The target is a bacterial esterase, an enzyme that hydrolyzes ester bonds.

Target sequence: MTAYHHLVQYYETDRMGITHHSNYIRWMEEARVHFLAEIGWPYDKLEEAGIISPVTAVHCIYLATSTFADTISISVEVEKVKAARLTLSYQMINQKGKTVCQAQSEHSFLTLENRFVNLKKNFPDFYDKLAALSQ

Starting binder, a nanobody: EVQLAESGGGLVEPGGSLRLSCAASGRITSDTPLGWGRQAPGKQRELVATILGSGFAGYVDSVKGRFTISRDNAKNTVYLQMNSLKPEDTAVYYCNAAEETYHGREPTSWGQGTQVTVSS

This is the structural model for those sequences.
């Protein structure tokens, strides 16, 4: 899987030039979109299949600061997949190879009618793809 | 107010192991991020590892793969298992508790420290 690259913008930093912590969560979404597209299951394909996937929790550990014009490389891994739940992990590394953030997101799966989806039963190709990546 | 008390430091040979403990008390919950920092002589304090209430842990690059942070929420205790120790790991190790600040969740309470010395 390839890393997603984000260039830190002026508007993402505070008056002292430090990236505001909330932006790392936005970058997680950008990296997740890239990851899903790369594995052949982009969000539009999932939505056409009748699946939505709300984020149920986000966890971030901030290990170093970042600033305007830093390039942040974000790798996404499947940490755990269950029949109705997905956990993704994120490694965020600056242009000097320093880890700035390690993060995790938790997801459920629903139909468009907000009913829980058993991914393994109802979408086995997607489930099997995720399971193969979790090793 | 949060009180943090470290223990388990000592003298160890390169390649050796130590396990640090930190007892936390006061205004702390199972959701409070706990962690470790260290300060070598003449250097600024640096973060080492952080663990969230969920058990999710993060490590600075210099210790990743060698150190393991864990917590026991029932005892309000955080641990740092340090393996494959190197002379550059020599420092005073400080336990910390994090809270929401202007810059995000960051350590705001620190213990008194425990000395770790790695030498022949």
């Amino acid at each position: 899987m390839t890393a997603y690259h984000h260039l830190v913008q002026y508007y993402e930093t505070d008056r002292m030039g430090i990236t505001h912590h909330s932006n790392y969560i936005r970058w997680m979404e950008e990296a997740r979109v890239h990851f899903l597209a790369e594995i052949g299951w982009p969000y539009d394909k999932l939505e056409e299949a009748g699946i939505i996937s709300p984020v149920t929790a986000v966890h971030c550990i901030y290990l170093a600061t970042s600033t305007f014009a830093d390039t942040i490389s974000i790798s996404v891994e499947v940490e755990k997949v269950k029949a109705a739940r997905l956990t993704l992990s994120y490694q965020m590394i600056n242009q000097k190879g320093k880890t700035v953030c390690q993060a995790q997101s938790e997801h459920s799966f629903l139909t468009l009618e907000n009913r829980f989806v058993n991914l393994k039963k109802n979408f086995p190709d997607f489930y099997d793809k995720l399971a193969a990546l979790s090793q | 107010e949060v009180q943090l008390a470290e223990s388990g430091g000592g003298l160890v040979e390169p390649g050796g192991s130590l396990r640090l403990s930190c007892a936390a008390s006061g205004r702390i919950t199972s959701d409070t991020p706990l962690g470790w920092g260290r300060q070598a002589p003449g250097k600024q304090r640096e973060l080492v590892a952080t663990i969230l209430g969920s058990g999710f842990a993060g490590y600075v690059d210099s210790v990743k793969g060698r150190f393991t942070i864990s917590r026991d929420n029932a005892k309000n205790t955080v641990y740092l298992q340090m393996n494959s120790l190197k002379p550059e790991d020599t420092a005073v190790y400080y336990c910390n508790a994090a809270e929401e600040t202007y810059h995000g969740r960051e350590p705001t309470s620190w213990g008194q420290g425990t000395q770790v010395t790695v030498s022949s």

The site spans the target's strand segments H59–Y62 and Q102–Q104, nearby loops including D14 and T99, and the helical residue H21. Numbering runs sequentially along each chain, not by an antibody scheme. All structures here are computed, and every verdict on binding comes from a prediction rather than a measurement.

## Position 52

The binder's L52, in CDR2, rests against the target's H59 and I61. Could L52P cost the binder some of its grip?

Yes, the predicted grip loosens sharply, and no reliable pose emerges. Proline probably distorts the backbone while removing leucine's hydrophobic reach.

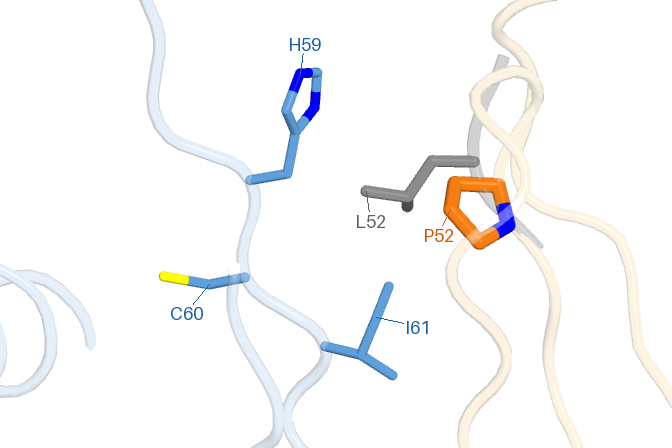
L52P near the target's H59 and I61, with the old side chain gray, the new one orange and target residues blue. In every panel, a dashed line is a polar contact in that particular model; the text goes by what most predictions agree on, which may be fewer bonds.

## Positions 102 and 105

In CDR3, Y102 lies against the target's D14, while R105 grazes its Y62. Should Y102I/R105Y be considered a downgrade?

No, it is a predicted upgrade and becomes the current lead. I102 packs against the target's H20 and forms a backbone-to-backbone hydrogen bond with H21. Y105 settles on Y62, and the binder's H103 now packs against D14. A closer-fitting loop may explain the gain, though neither swap can claim it alone.

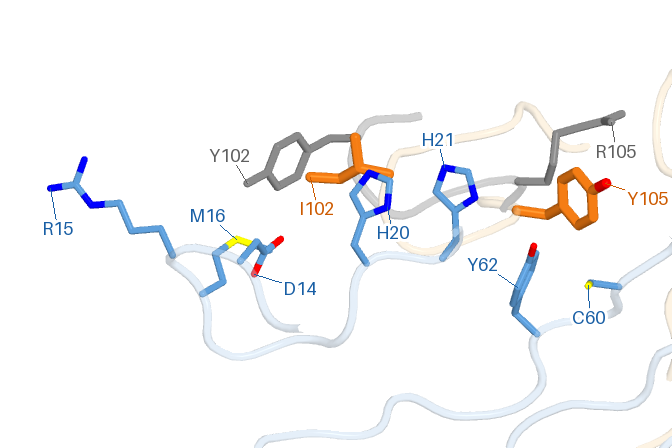
Y102I/R105Y with the target's D14, H20, H21 and Y62.

## Position 58

G58 in CDR2 skims the target's I61, L63 and Q102. Does G58L help or harm binding?

It harms predicted binding severely, leaving no dependable pose. There may be little room for a side chain so close to the target's strands.

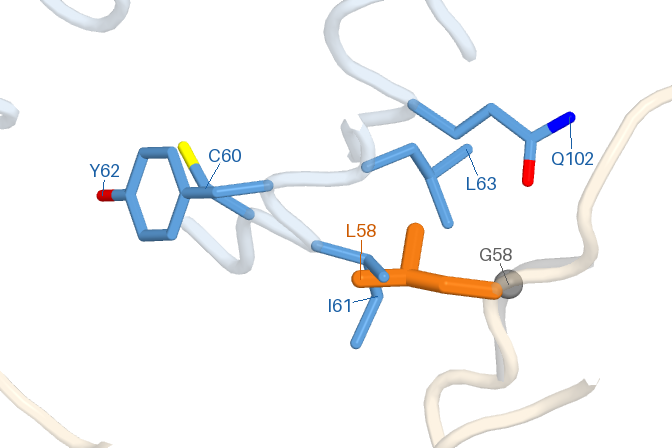
G58L, overlaid on the earlier pose, near the target's I61, L63 and Q102.

## Position 102

The binder's I102 touches the target's H20 and bonds to the H21 backbone. Does I102R enhance binding?

Yes, it enhances predicted binding, and this candidate takes the lead. R102 keeps the backbone bond and adds a salt bridge to the target's D14. Pairing a long, positive side chain with that carboxylate likely accounts for the gain.

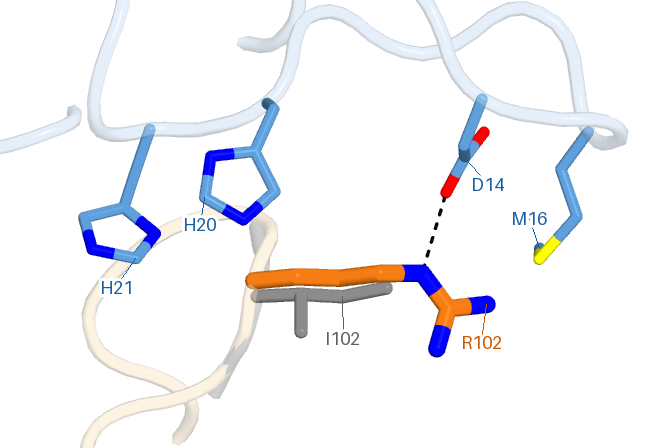
I102R with the target's D14, H20 and H21.

## Position 100

E100 in CDR3 hydrogen-bonds to the target's H21. Does the E100L candidate gain or lose affinity?

It loses a great deal of predicted affinity and has no convincing pose. Leucine's side chain cannot hydrogen-bond, so the missing polar link is a plausible cause.

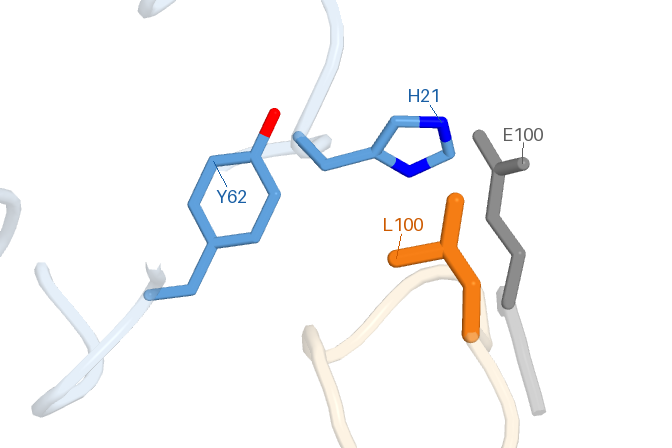
E100L beside the target's H21 and Y62.

## Position 104

G104 in the current lead only brushes the target's H21 and Y62. Does G104L tend to improve or spoil binding?

It tends to spoil predicted binding. L104 reaches the target's L63 and A64, Y105 gains a backbone bond with Y62, and R102 leans on H21. However, R102 loses its backbone bond to H21, and H103 lets go of D14. The added side chain seems to shift the loop off its anchors.

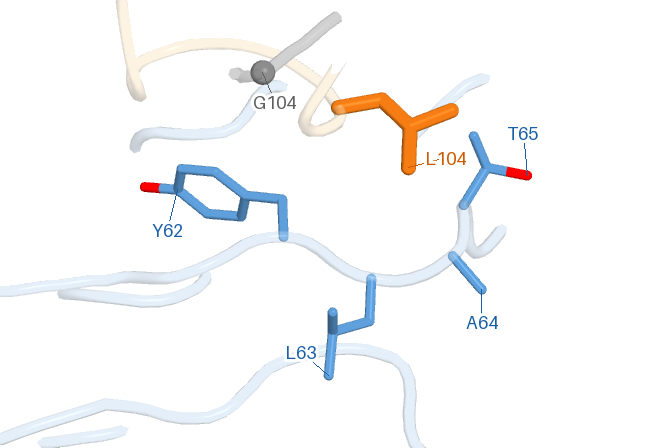
G104L near the target's Y62, L63 and A64, with the old binder overlaid on the new pose.

## Positions 50, 100 and 101

The binder's T50 sits against the target's I61, E100 bonds to H21, and T101 grazes H21. Could T50W/E100T/T101N weaken the binder's grip?

Yes, the modelled grip weakens drastically, with no trustworthy pose. Tryptophan may crowd I61, or the shorter threonine may miss H21, but the three effects cannot be separated.

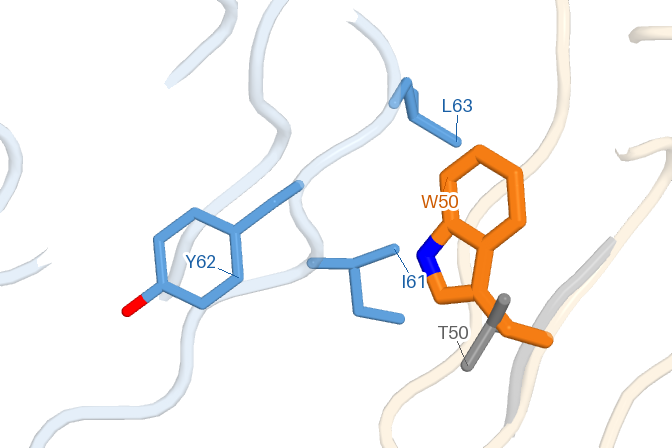
T50W, overlaid on the earlier pose, near the target's I61, Y62 and L63.

## Two CDR3 positions

The binder's R102 holds the target's D14 and H21, and Y105 rests on Y62. Is R102Y/Y105F a downgrade from the current lead?

Yes, it is a steep predicted downgrade. Y102 packs against D14 and H20 without the salt bridge or backbone bond, F105 hardly meets Y62, and H103 stops packing against D14. Losing the charge pair probably matters, though the swap at 105 may contribute.

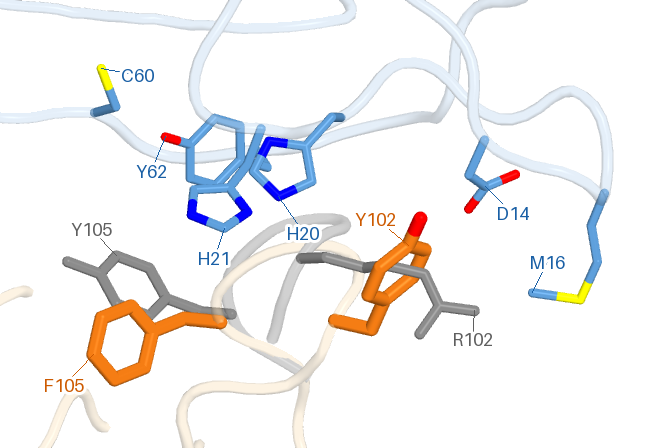
R102Y/Y105F with the target's D14, H20, H21 and Y62.

## Positions 58 and 104

The binder's G58 lightly touches the target's I61, L63 and Q102, and G104 skims H21 and Y62. Does G58R/G104A help or harm?

It does heavy harm to predicted binding, and no credible pose is found. Both glycines have already resisted leucine, so either swap could be responsible.

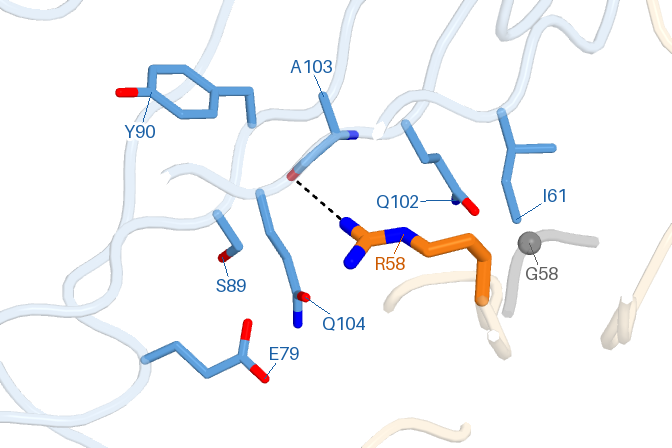
G58R near the target's I61, Q102 and Q104.

## Positions 52 and 56

The binder's L52 contacts the target's H59 and I61, while F56 covers both, along with Q102–Q104. Does L52K/F56Y enhance binding?

No, it reduces predicted binding. Y56 adds hydrogen bonds to the target's Q102 and the A103 backbone, and the binder's backbone bond to Q102 moves from Y59 to A57. K52 keeps I61 but loses H59. A charge beside hydrophobic I61 may outweigh the new bonds, though lysine is not tested alone.

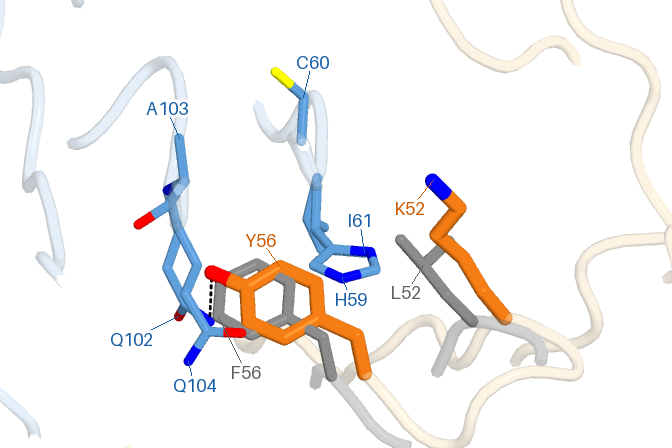
L52K/F56Y with the target's H59, I61 and Q102–Q104.

## Positions 56, 101 and 104

The binder's F56 spans both target strands, while T101 and G104 sit at the edge of the target's H21. Does F56N/T101I/G104T gain or lose affinity?

Predicted affinity falls steeply, and the pose becomes uncertain. Asparagine lacks the ring's broad packing surface, but either CDR3 swap could also be at fault.

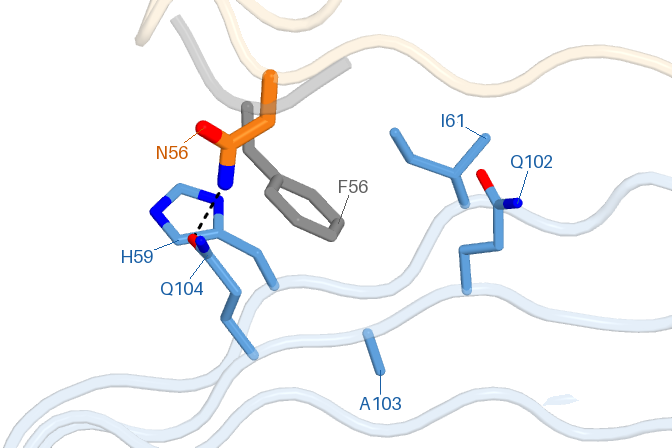
F56N with the target's H59, I61 and Q102–Q104.

## Position 101

The binder's T101 makes only glancing contact with the target's H21. Does T101P tend to improve or spoil binding?

It spoils predicted binding badly, yielding no reliable pose. So little contact is at stake that the likelier cause is proline constraining the CDR3 backbone.

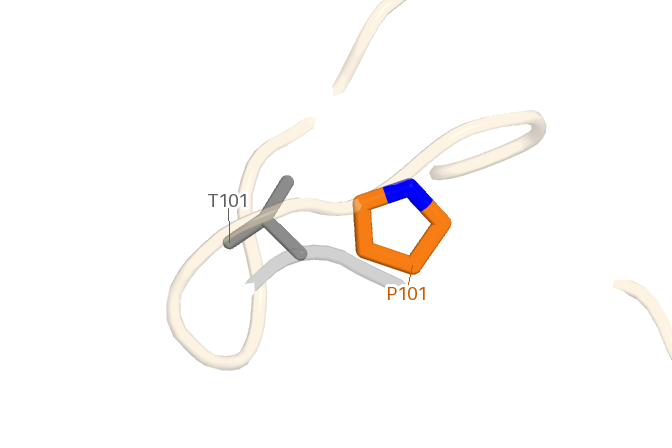
T101P overlaid on the earlier pose, with no target residue close enough to draw.

## Positions 50, 56 and 59

The binder's T50 touches the target's I61, F56 lies across both strands, and Y59 bonds through its backbone to the target's Q102. Could T50R/F56Y/Y59S cost some grip?

No, the predicted grip tightens, making this the current lead. R50 still packs against I61, and Y56 again bonds to Q102 and the A103 backbone. S59 makes little contact, but A57 takes over the Q102 bond. The binder's Y105 gains a bond to the target's C60 backbone, while L52 slips off H59. The added hydrogen bonds may explain the gain, though no swap is isolated.

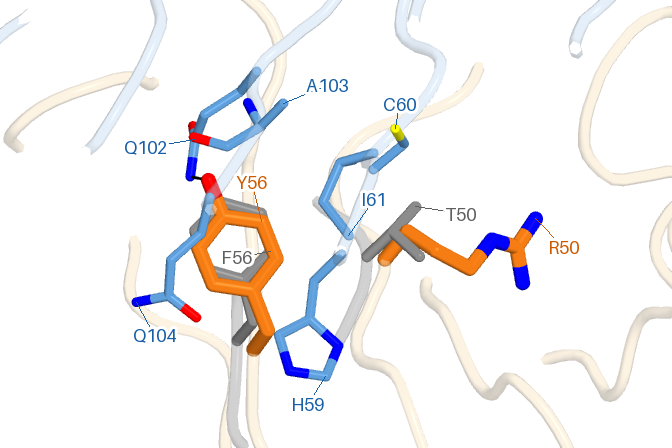
F56Y and T50R with the target's H59, I61 and Q102–Q104.

## Position 104 in the current lead

The binder's G104 still just brushes the target's H21 and Y62. Should G104V count as a downgrade?

Yes, the predicted downgrade is large. V104 packs against both residues and L52 regains H59, but R102 loses H20 and its H21 backbone bond, and H103 no longer packs against D14. As with leucine, new contacts seem to come at the expense of the loop's fit.

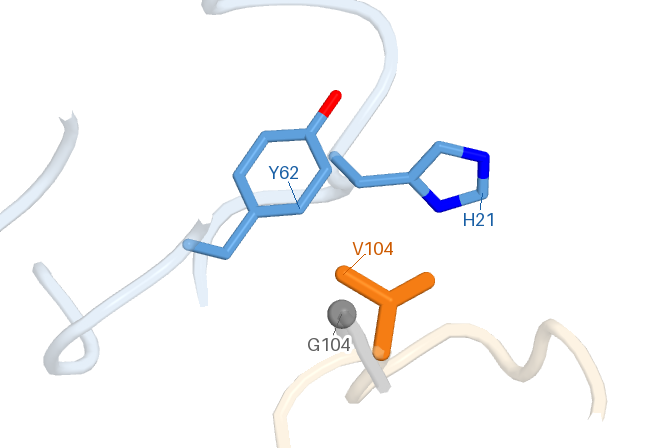
G104V beside the target's H21 and Y62.

## Position 54

S54 in CDR2 has only faint contact with the target's H59. Does S54F help or harm binding?

It harms predicted binding greatly. The binder adopts a different pose, with F54 against the target's H21 and Y62, where CDR3 previously sat. These contacts do not explain why the original pose is lost.

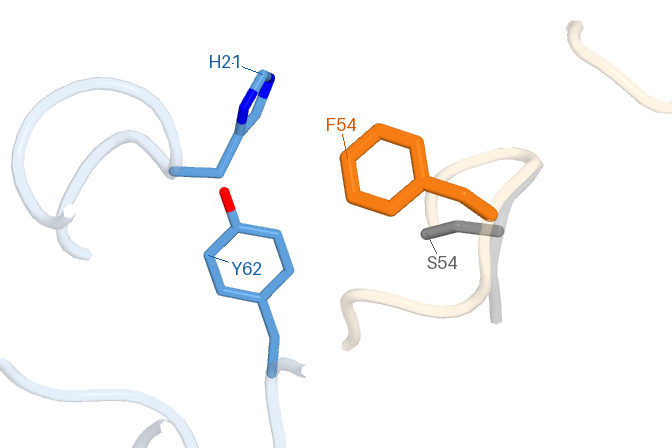
S54F near the target's H21 and Y62, with the old binder overlaid on the new pose.

## Position 100 in the current lead

The binder's E100 now both packs against and bonds to the target's H21. Does E100L enhance binding in this setting?

No, it again cuts predicted binding sharply and leaves no dependable pose. The repeat suggests that hydrophobic bulk cannot replace glutamate's hydrogen bond.

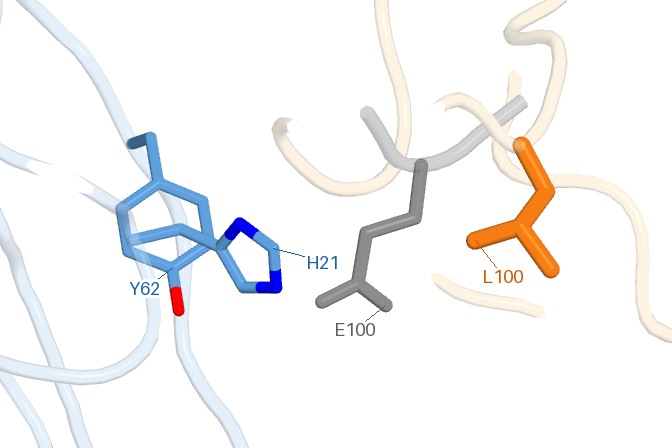
E100L with the target's H21 and Y62.

## Position 101 in the current lead

The binder's T101 remains at the fringe of the target's H21. Does T101R gain or lose affinity?

Neither; predicted affinity is about the same, and the current lead stays. R101 bonds to H21 through its backbone, and E100 gains a bond to the target's Y62, without clear benefit. Given proline's result, the backbone probably matters more here than the side chain.

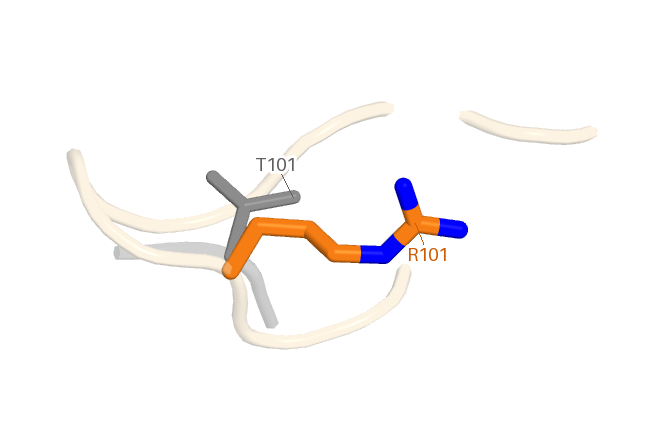
T101R, with no target residue close enough to draw.

## What the target wants

The best design carries T50R/F56Y/Y59S/Y102R/R105Y. It is predicted to bind far better than the start, with a confidently modelled interface.

Its sequence: EVQLAESGGGLVEPGGSLRLSCAASGRITSDTPLGWGRQAPGKQRELVARILGSGYAGSVDSVKGRFTISRDNAKNTVYLQMNSLKPEDTAVYYCNAAEETRHGYEPTSWGQGTQVTVSS

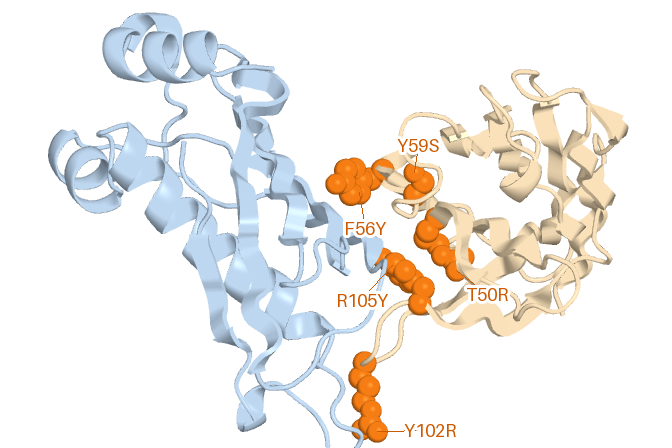
The final complex, with the target pale blue, the binder pale orange and side chains that differ from the start as orange spheres.

In CDR3, the predictions favor arginine at 102 to pair with the target's D14, alongside H103, and glutamate at 100 to hydrogen-bond with H21. Tyrosine at 105 suits the target's Y62 and C60 backbone, although it is never tested alone.

In CDR2, they favor an aromatic ring at 56 across the target's strands, where tyrosine also offers hydrogen bonds, and leucine at 52 against I61, which R50 also touches. The binder's framework adds L47 against the target's L63 and D61 bonded to T99, both untested.

The predictions also favor keeping glycine at binder positions 58 and 104, and avoiding proline at 52 or 101, leucine at 100 and phenylalanine at 54. New contacts appear to be worth little when they displace the loop's hold on D14 and H21.